Substitutions in a helical minibinder against an actinomycete cupin domain protein

The starting design was a 63-residue minibinder that laid two helices across a surface made mostly of loops on its target, a cupin domain-containing protein from Actinomycetes. All structures and outcomes described here came from computation, not from measurement.

Target: MAGKYEKYIVRNMVREELPNEGVLAYGEVEGGTSGAHALISGWQVPGCQVHIAYSWIYQVPTPNPYVLEHTHEYDEVLLWMGSNPDDINDLGAVAELTIEGEVYEISTSASVYIPAGVRHCPLGYKSVDRPFQFIALSLHPEYKS

Starting design: SELERNIAFLERAEDRYFKELERMIAAGASEEKLQKQVNYIEDNREGWGKYLGKILEKELAAQ

This is the structural model for those sequences.
Amino acid sequence: MAGKYEKYIVRNMVREELPNEGVLAYGEVEGGTSGAHALISGWQVPGCQVHIAYSWIYQVPTPNPYVLEHTHEYDEVLLWMGSNPDDINDLGAVAELTIEGEVYEISTSASVYIPAGVRHCPLGYKSVDRPFQFIALSLHPEYKS
Amino acid sequence: SELERNIAFLERAEDRYFKELERMIAAGASEEKLQKQVNYIEDNREGWGKYLGKILEKELAAQ
Repeated sequence: MAGKYEKYIVRNMVREELPNEGVLAYGEVEGGTSGAHALISGWQVPGCQVHIAYSWIYQVPTPNPYVLEHTHEYDEVLLWMGSNPDDINDLGAVAELTIEGEVYEISTSASVYIPAGVRHCPLGYKSVDRPFQFIALSLHPEYKS
Repeated sequence: SELERNIAFLERAEDRYFKELERMIAAGASEEKLQKQVNYIEDNREGWGKYLGKILEKELAAQ
């Protein structure tokens, strides 16, 4: 018998085909990324108000940039989470993120808030020396753009 | 438009990758390194083509 709250727990992350994330080959990108997986979403958990896309980045992806410019009708948070427990700021990579045509370099564990309607990406990497997690948190039950 | 801005960005990115190839040649990089850069450029063109195609499909579906 499943527990009363089992329906709220996601244990098996689902690979998503999210073409608007700019990575055509979620399973076809040969180096650099695990592809995007839905960590949690409104379609996985009834009542969930967010969608979290979760991926590993472990070398410069091909294509690079691998996410192209787009917008959302909701707010989003982009997160780069390093894998060095001895230095929480150590990303091991240098990302380039474009926001409204302005290119920003991200070389530490970091987060970026993207308000609804703001053009963001392309996103790519100048270097990836160590694996890290990239997360896109949408303040919306489903990802769309 | 989104498609036009993405195309322009990708053209500039490719130009930078070709300029890097030129610098590698001038610096005497090995044939193996030069071929790796050529392959990188080709792989990027292929990947971007697929992605731009999906953007176009999205725009046409919205009409």

On binder helix 1, E2, R5 and N6 gathered around target E69, while F9 and L10 covered target P65, L68 and P122. Binder Y17, Y40, N44 and W48 hydrogen-bonded to the target loop at N64 and P65. Further along helix 2, K50 paired with target E28, and Y51, K54 and K58 reached the target stretch from N20 to L24. Each step altered the parent sequence, meaning the best design so far, and every substitution was in the binder.

Step 1. F9L with K58R was predicted to diminish binding sharply. The F9 ring had rested on target P65 and P122, and K58 on target N20. Leucine may have covered the prolines less well, but the variant could not be placed reliably, and neither substitution could be singled out. The parent sequence was retained.

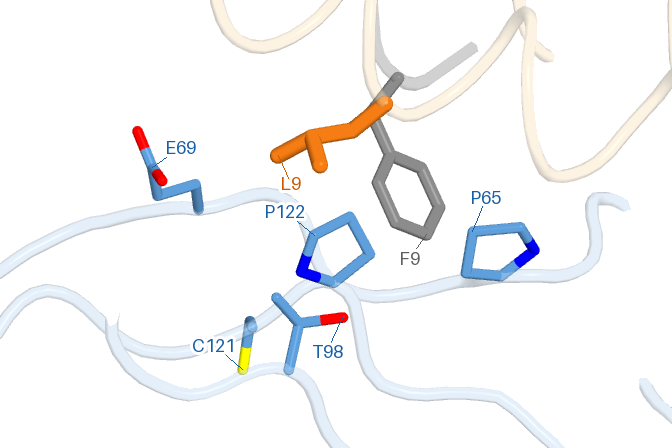
F9L near target P65, E69 and P122, with the old side chain in gray, the new one in orange and target residues in blue. Dashes in these pictures mark polar contacts in a single prediction; the text follows the consensus of the predictions, so the two can differ.

Step 2. F9K and Y51F greatly diminished predicted binding and were dropped. Lysine brought a charge to a site beside two nonpolar target prolines. Phenylalanine lacked the hydroxyl of Y51, which had hydrogen-bonded to the backbone of target G22. Either could have contributed, and no dependable complex emerged.

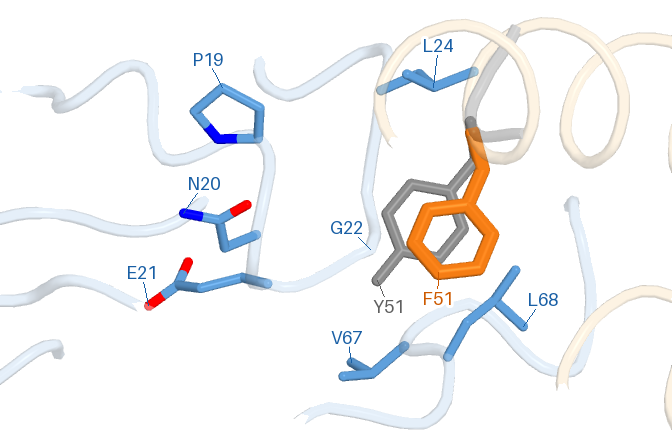
Y51F, overlaid on the parent pose, near target G22, L24 and L68.

Step 3. R5M and Y17R, both in helix 1, were predicted to diminish binding severely. R5 had formed a salt bridge with target E69, which neutral methionine could not supply, and Y17 had bonded to the backbone of target N64. Disturbing two separate anchors may explain why the variant's position was uncertain. Neither substitution was kept.

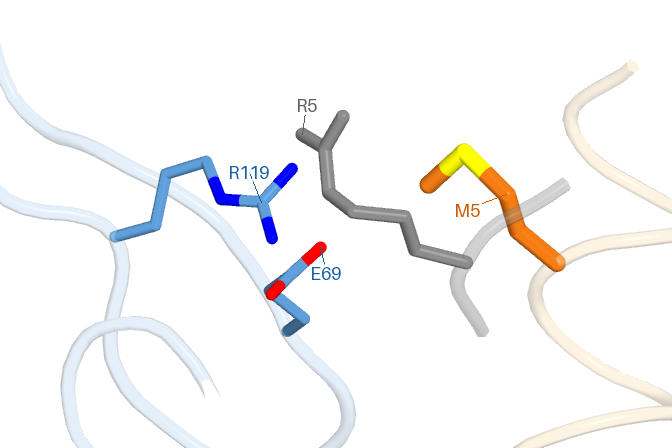
R5M beside target E69 and R119.

Step 4. F9N with L10V was predicted to boost binding, and this variant became the parent sequence. Both smaller side chains gave up packing on target P65, while N9 stayed against target P122 and V10 against target L68. Binder Y17 gained a further hydrogen bond to target N64. Less bulk may have let helix 1 settle more favorably, though the credit belonged to the pair.

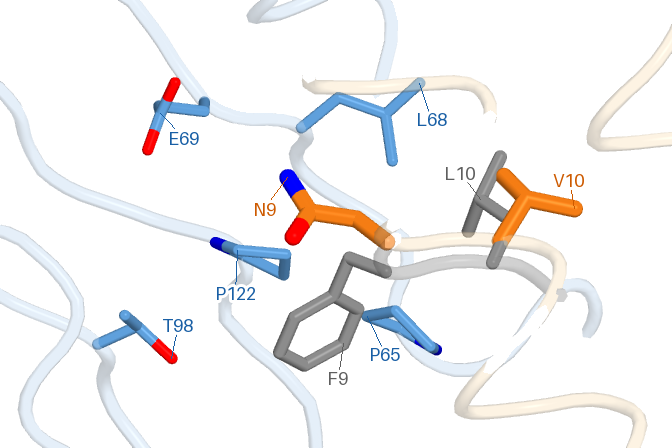
F9N and L10V with target P65, L68 and P122.

Step 5. E2Q and K54R boosted predicted binding and were carried forward. In the current parent, E2 only grazed target E69, whereas Q2 hydrogen-bonded to its backbone, perhaps helped by the removal of a like charge. At binder position 54, a salt bridge to target E28 gave way to packing against target G22, and neighboring binder I55 picked up target V23.

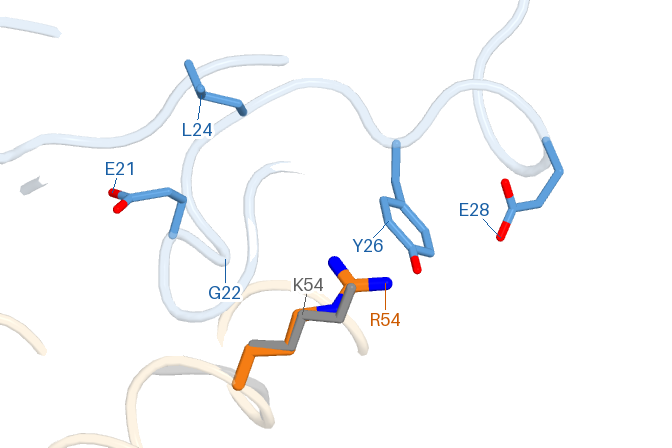
K54R among target G22, L24 and E28.

Step 6. N6A together with A13D was predicted to diminish binding greatly, so the parent sequence stood. N6 had lain against target L68 and E69 and bonded to the E69 backbone, a role alanine's methyl could not fill. Aspartate put a charge where A13 had skimmed target N64 and P65. Both were plausible costs, but no trustworthy pose was available to check them.

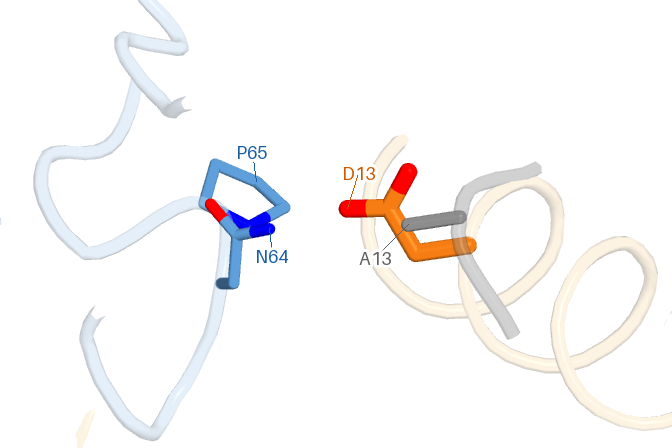
A13D, overlaid on the parent pose, beside target N64 and P65.

Step 7. With N9R and K19E, predicted binding was much diminished, and both were discarded. N9 had sat against target P122, while K19 had no lasting target contact. A long, charged arginine at the interface therefore seemed the likelier cause, although the variant's placement was unresolved.

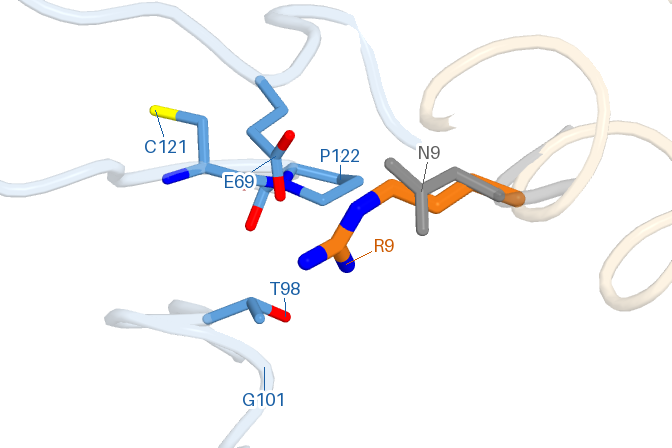
N9R, overlaid on the parent pose, near target E69, C121 and P122.

Step 8. Y51A and E57A in helix 2 were predicted to boost binding and entered the parent sequence. Y51 had touched target A25, P63, Y66 and L68 and bonded to the Y66 backbone. A51 kept only target A25, and binder V10 lost target L68. Binder position 57 had no steady partner before or after. The contacts did not explain the gain, though alanine's preference for helices may have contributed.

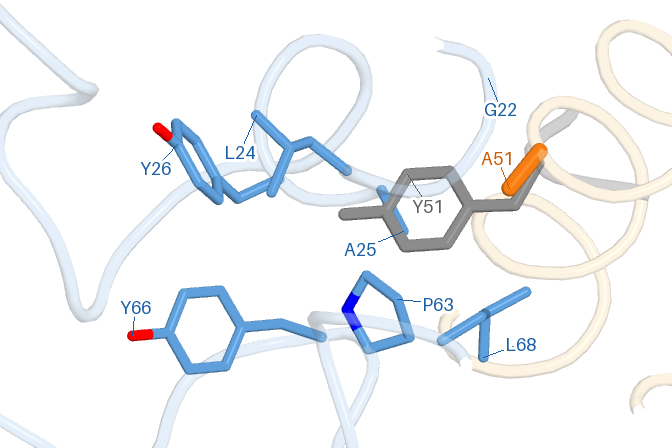
Y51A with target A25, P63, Y66 and L68.

Step 9. R5Q with W48F was predicted to diminish binding by a wide margin and was not adopted. Q5 still touched target E69 but formed no salt bridge. F48 still covered target P63 to P65 but, lacking tryptophan's ring NH, lost the bond to the P65 backbone. Binder Y17 and Y40 also lost contacts with that loop. A new hydrogen bond from binder N9 to target E69 apparently could not compensate.

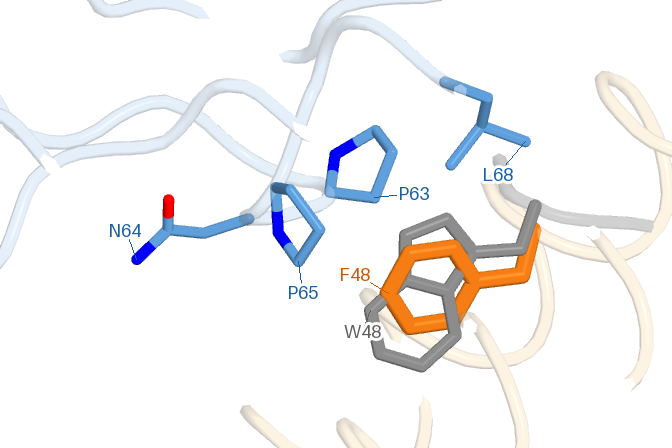
W48F against target P63, N64 and P65.

Step 10. N6L and A13F strongly diminished predicted binding, leaving the parent sequence unchanged. Leucine was close to N6 in size but had no amide to offer the backbone of target E69. Phenylalanine may have crowded target N64 and P65, which A13 had just reached. The modelled complex was too uncertain to confirm either idea.

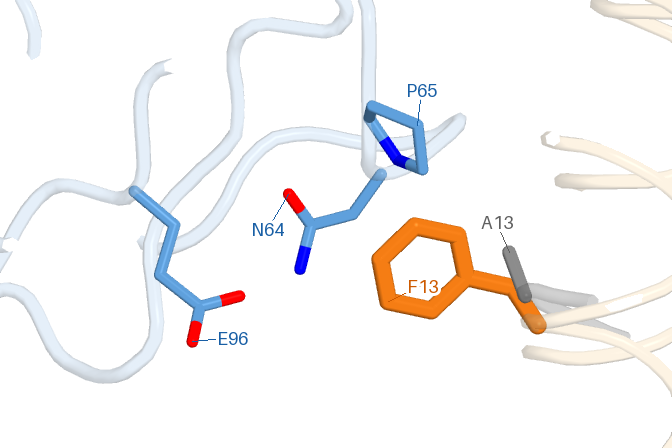
A13F, overlaid on the parent pose, near target N64, P65 and E96.

Step 11. A51P plus I55L was predicted to diminish binding heavily and was set aside. A51 had met target A25, and I55 had fitted against target G22 and V23. Proline interrupts a helix's backbone hydrogen bonds, so distortion of helix 2 was a reasonable explanation for the lack of a clear pose. Leucine's different branching could also have mattered.

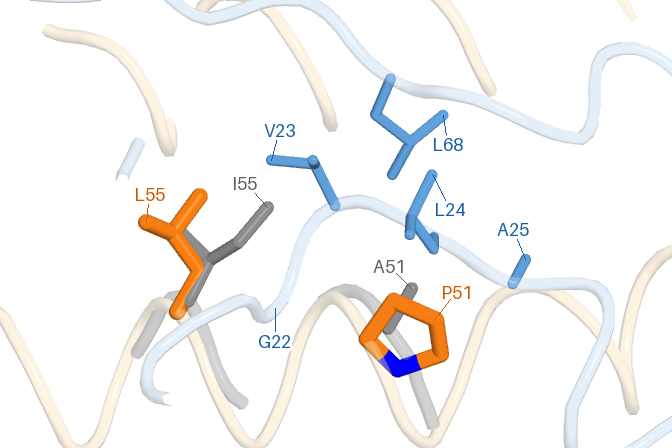
A51P and I55L, overlaid on the parent pose, beside target G22, V23 and A25.

Step 12. D43E and L52D diminished predicted binding drastically, and neither was retained. D43 had only brushed target V29 and T62, and L52 target L68, so lost contacts offered little explanation. Replacing a hydrophobic leucine with aspartate, a poor helix former, may have unsettled the binder itself. No reliable arrangement with the target was found.

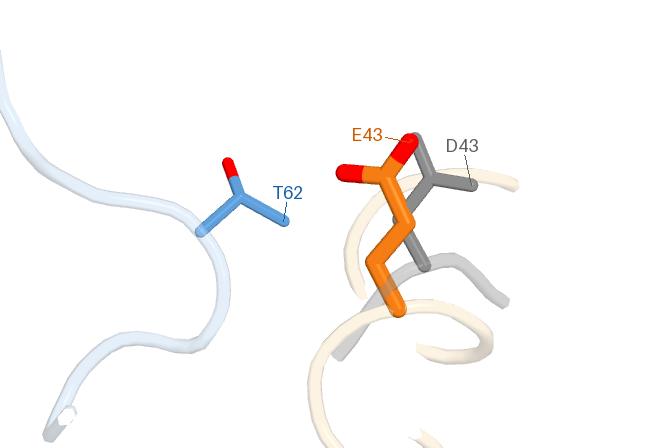
D43E, overlaid on the parent pose, next to target T62.

Step 13. Q2F with N44Y was predicted to diminish binding steeply and was rejected. Q2 had bonded to the backbone of target E69, and N44 to that of target N64 while leaning on target P63. Bulky rings probably could not reproduce these amide contacts, although the variant's own contacts remained undetermined.

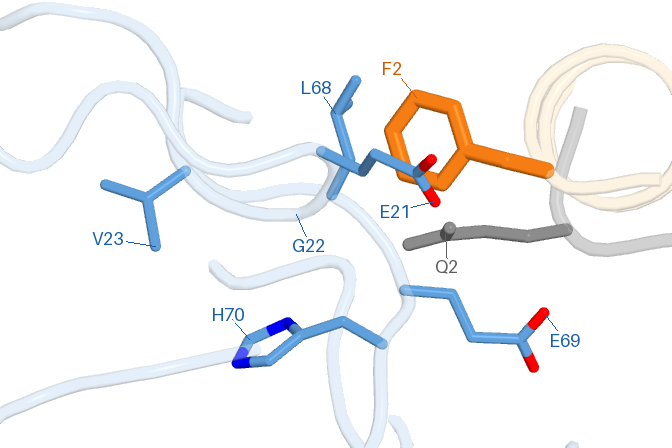
Q2F near target L68, E69 and H70.

Step 14. After N44V and G49E, predicted binding was greatly diminished, and the parent sequence stayed. Valine had no polar group to replace the bond from N44 to the target N64 backbone. G49 had no regular target contact, but glutamate there might have disturbed packing within the binder. The variant had no convincing pose.

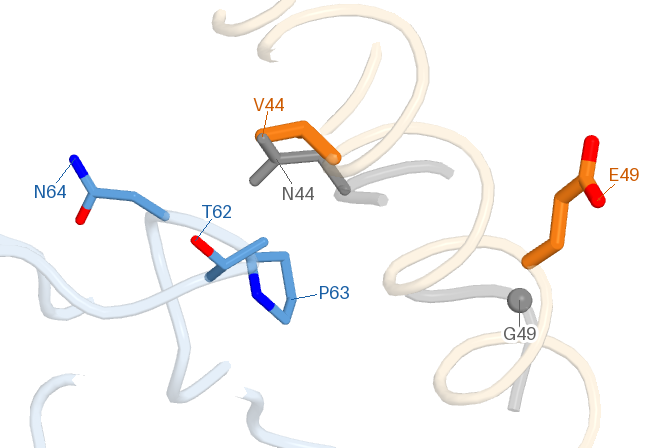
N44V and G49E with target T62, P63 and N64.

Step 15. Q2E and R54K, which reversed step 5, left predicted binding about the same. E2 lost the bond to the target E69 backbone. K54 left target G22 and L24 for a salt bridge with target E17, backbone bonds to target L18 and E21, and contact with target P19. Binder V10, A51 and L52 all gained target L68. Gains and losses seemed to balance, and the parent sequence kept Q2 and R54.

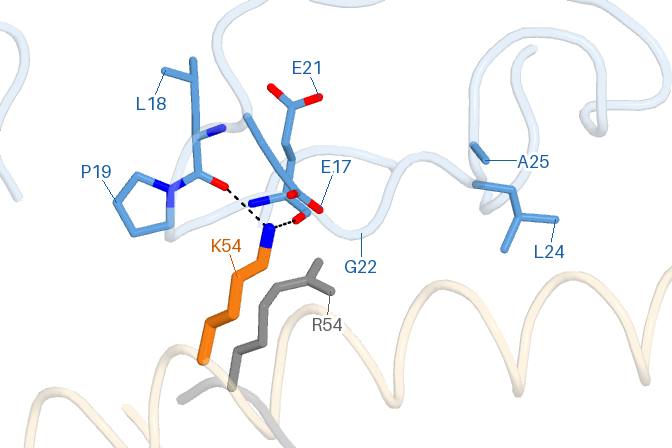
R54K among target E17, L18, P19, E21, G22 and L24.

Step 16. R5F with G47A was predicted to diminish binding severely and was not carried forward. F5 lay against target E69 and R119 without the salt bridge, and the new methyl of A47 met target P63. The binder shifted: its A51 gained target L24, but its Y40 lost target T62 and its R54 lost target G22. The missing charge, the added bulk at position 47, or both may have been responsible.

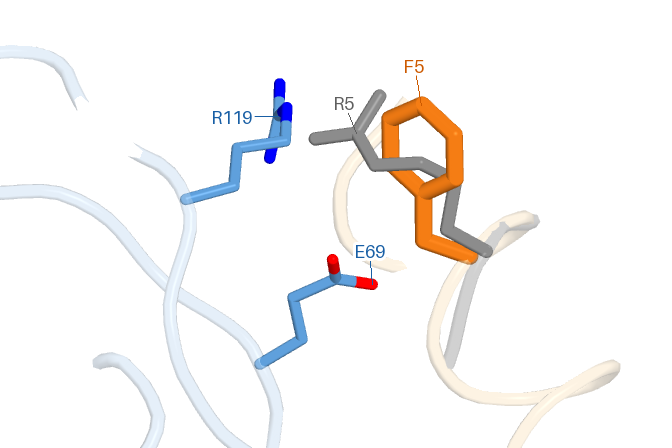
R5F beside target E69 and R119.

Step 17. R5E and N9Q sharply diminished predicted binding and were dropped. Glutamate placed a negative charge where R5 had paired with target E69, and any attraction to target R119 was apparently insufficient. Glutamine lengthened the side chain that had touched target P122. Without a credible pose, their effects could not be traced further.

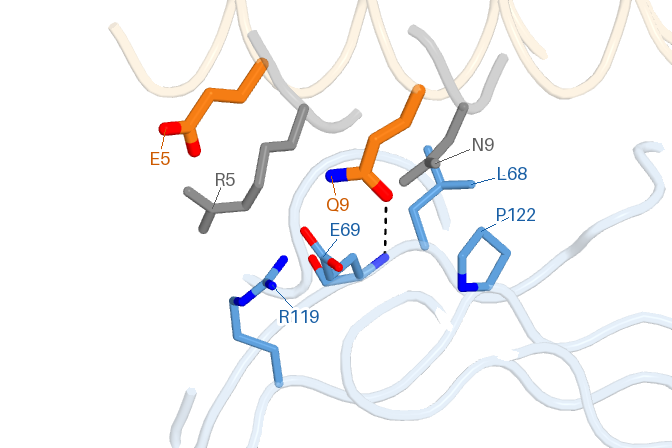
N9Q and R5E with target E69, R119 and P122.

The best design overall was the one made in step 8. It carried E2Q, F9N, L10V, Y51A, K54R and E57A, which together were predicted to boost binding greatly over the start, with a confidently modelled interface.

Final design: SQLERNIANVERAEDRYFKELERMIAAGASEEKLQKQVNYIEDNREGWGKALGRILAKELAAQ

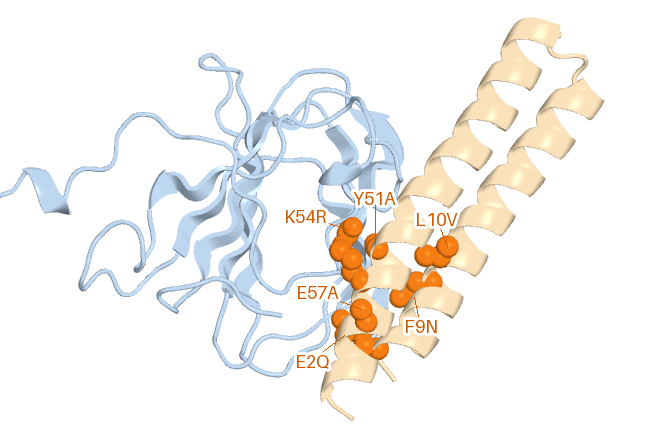
The whole final complex, with the target in pale blue, the binder in pale orange and side chains that differ from the start as orange spheres.

The predictions favored a binder that offered hydrogen bonds to the backbone of the target's loops. Binder Y17, Y40, N44 and W48 held target P61 to P65 through polar aromatic rings and a small amide. Around target E69, the favored arrangement was asparagine at binder position 6 and arginine at 5, despite the like charge of target R119 nearby. Every variant that replaced binder R5, N6, Y17, N44 or W48 fared far worse, although each carried a second substitution. Binder Y40 and K50, the partner of target E28, were never varied.

Elsewhere, the predictions favored compact binder residues, namely N9 with V10 and A51 with A57, even at the cost of some packing. Binder I55 provided a nonpolar contact with target G22 and V23. Q2 with R54 helped in one background and made little difference in another. The substitutions to avoid, as far as paired changes could show, were those that removed the polar anchors or put a positive charge at binder position 9, bulk or charge at 13, proline at 51 or aspartate at 52.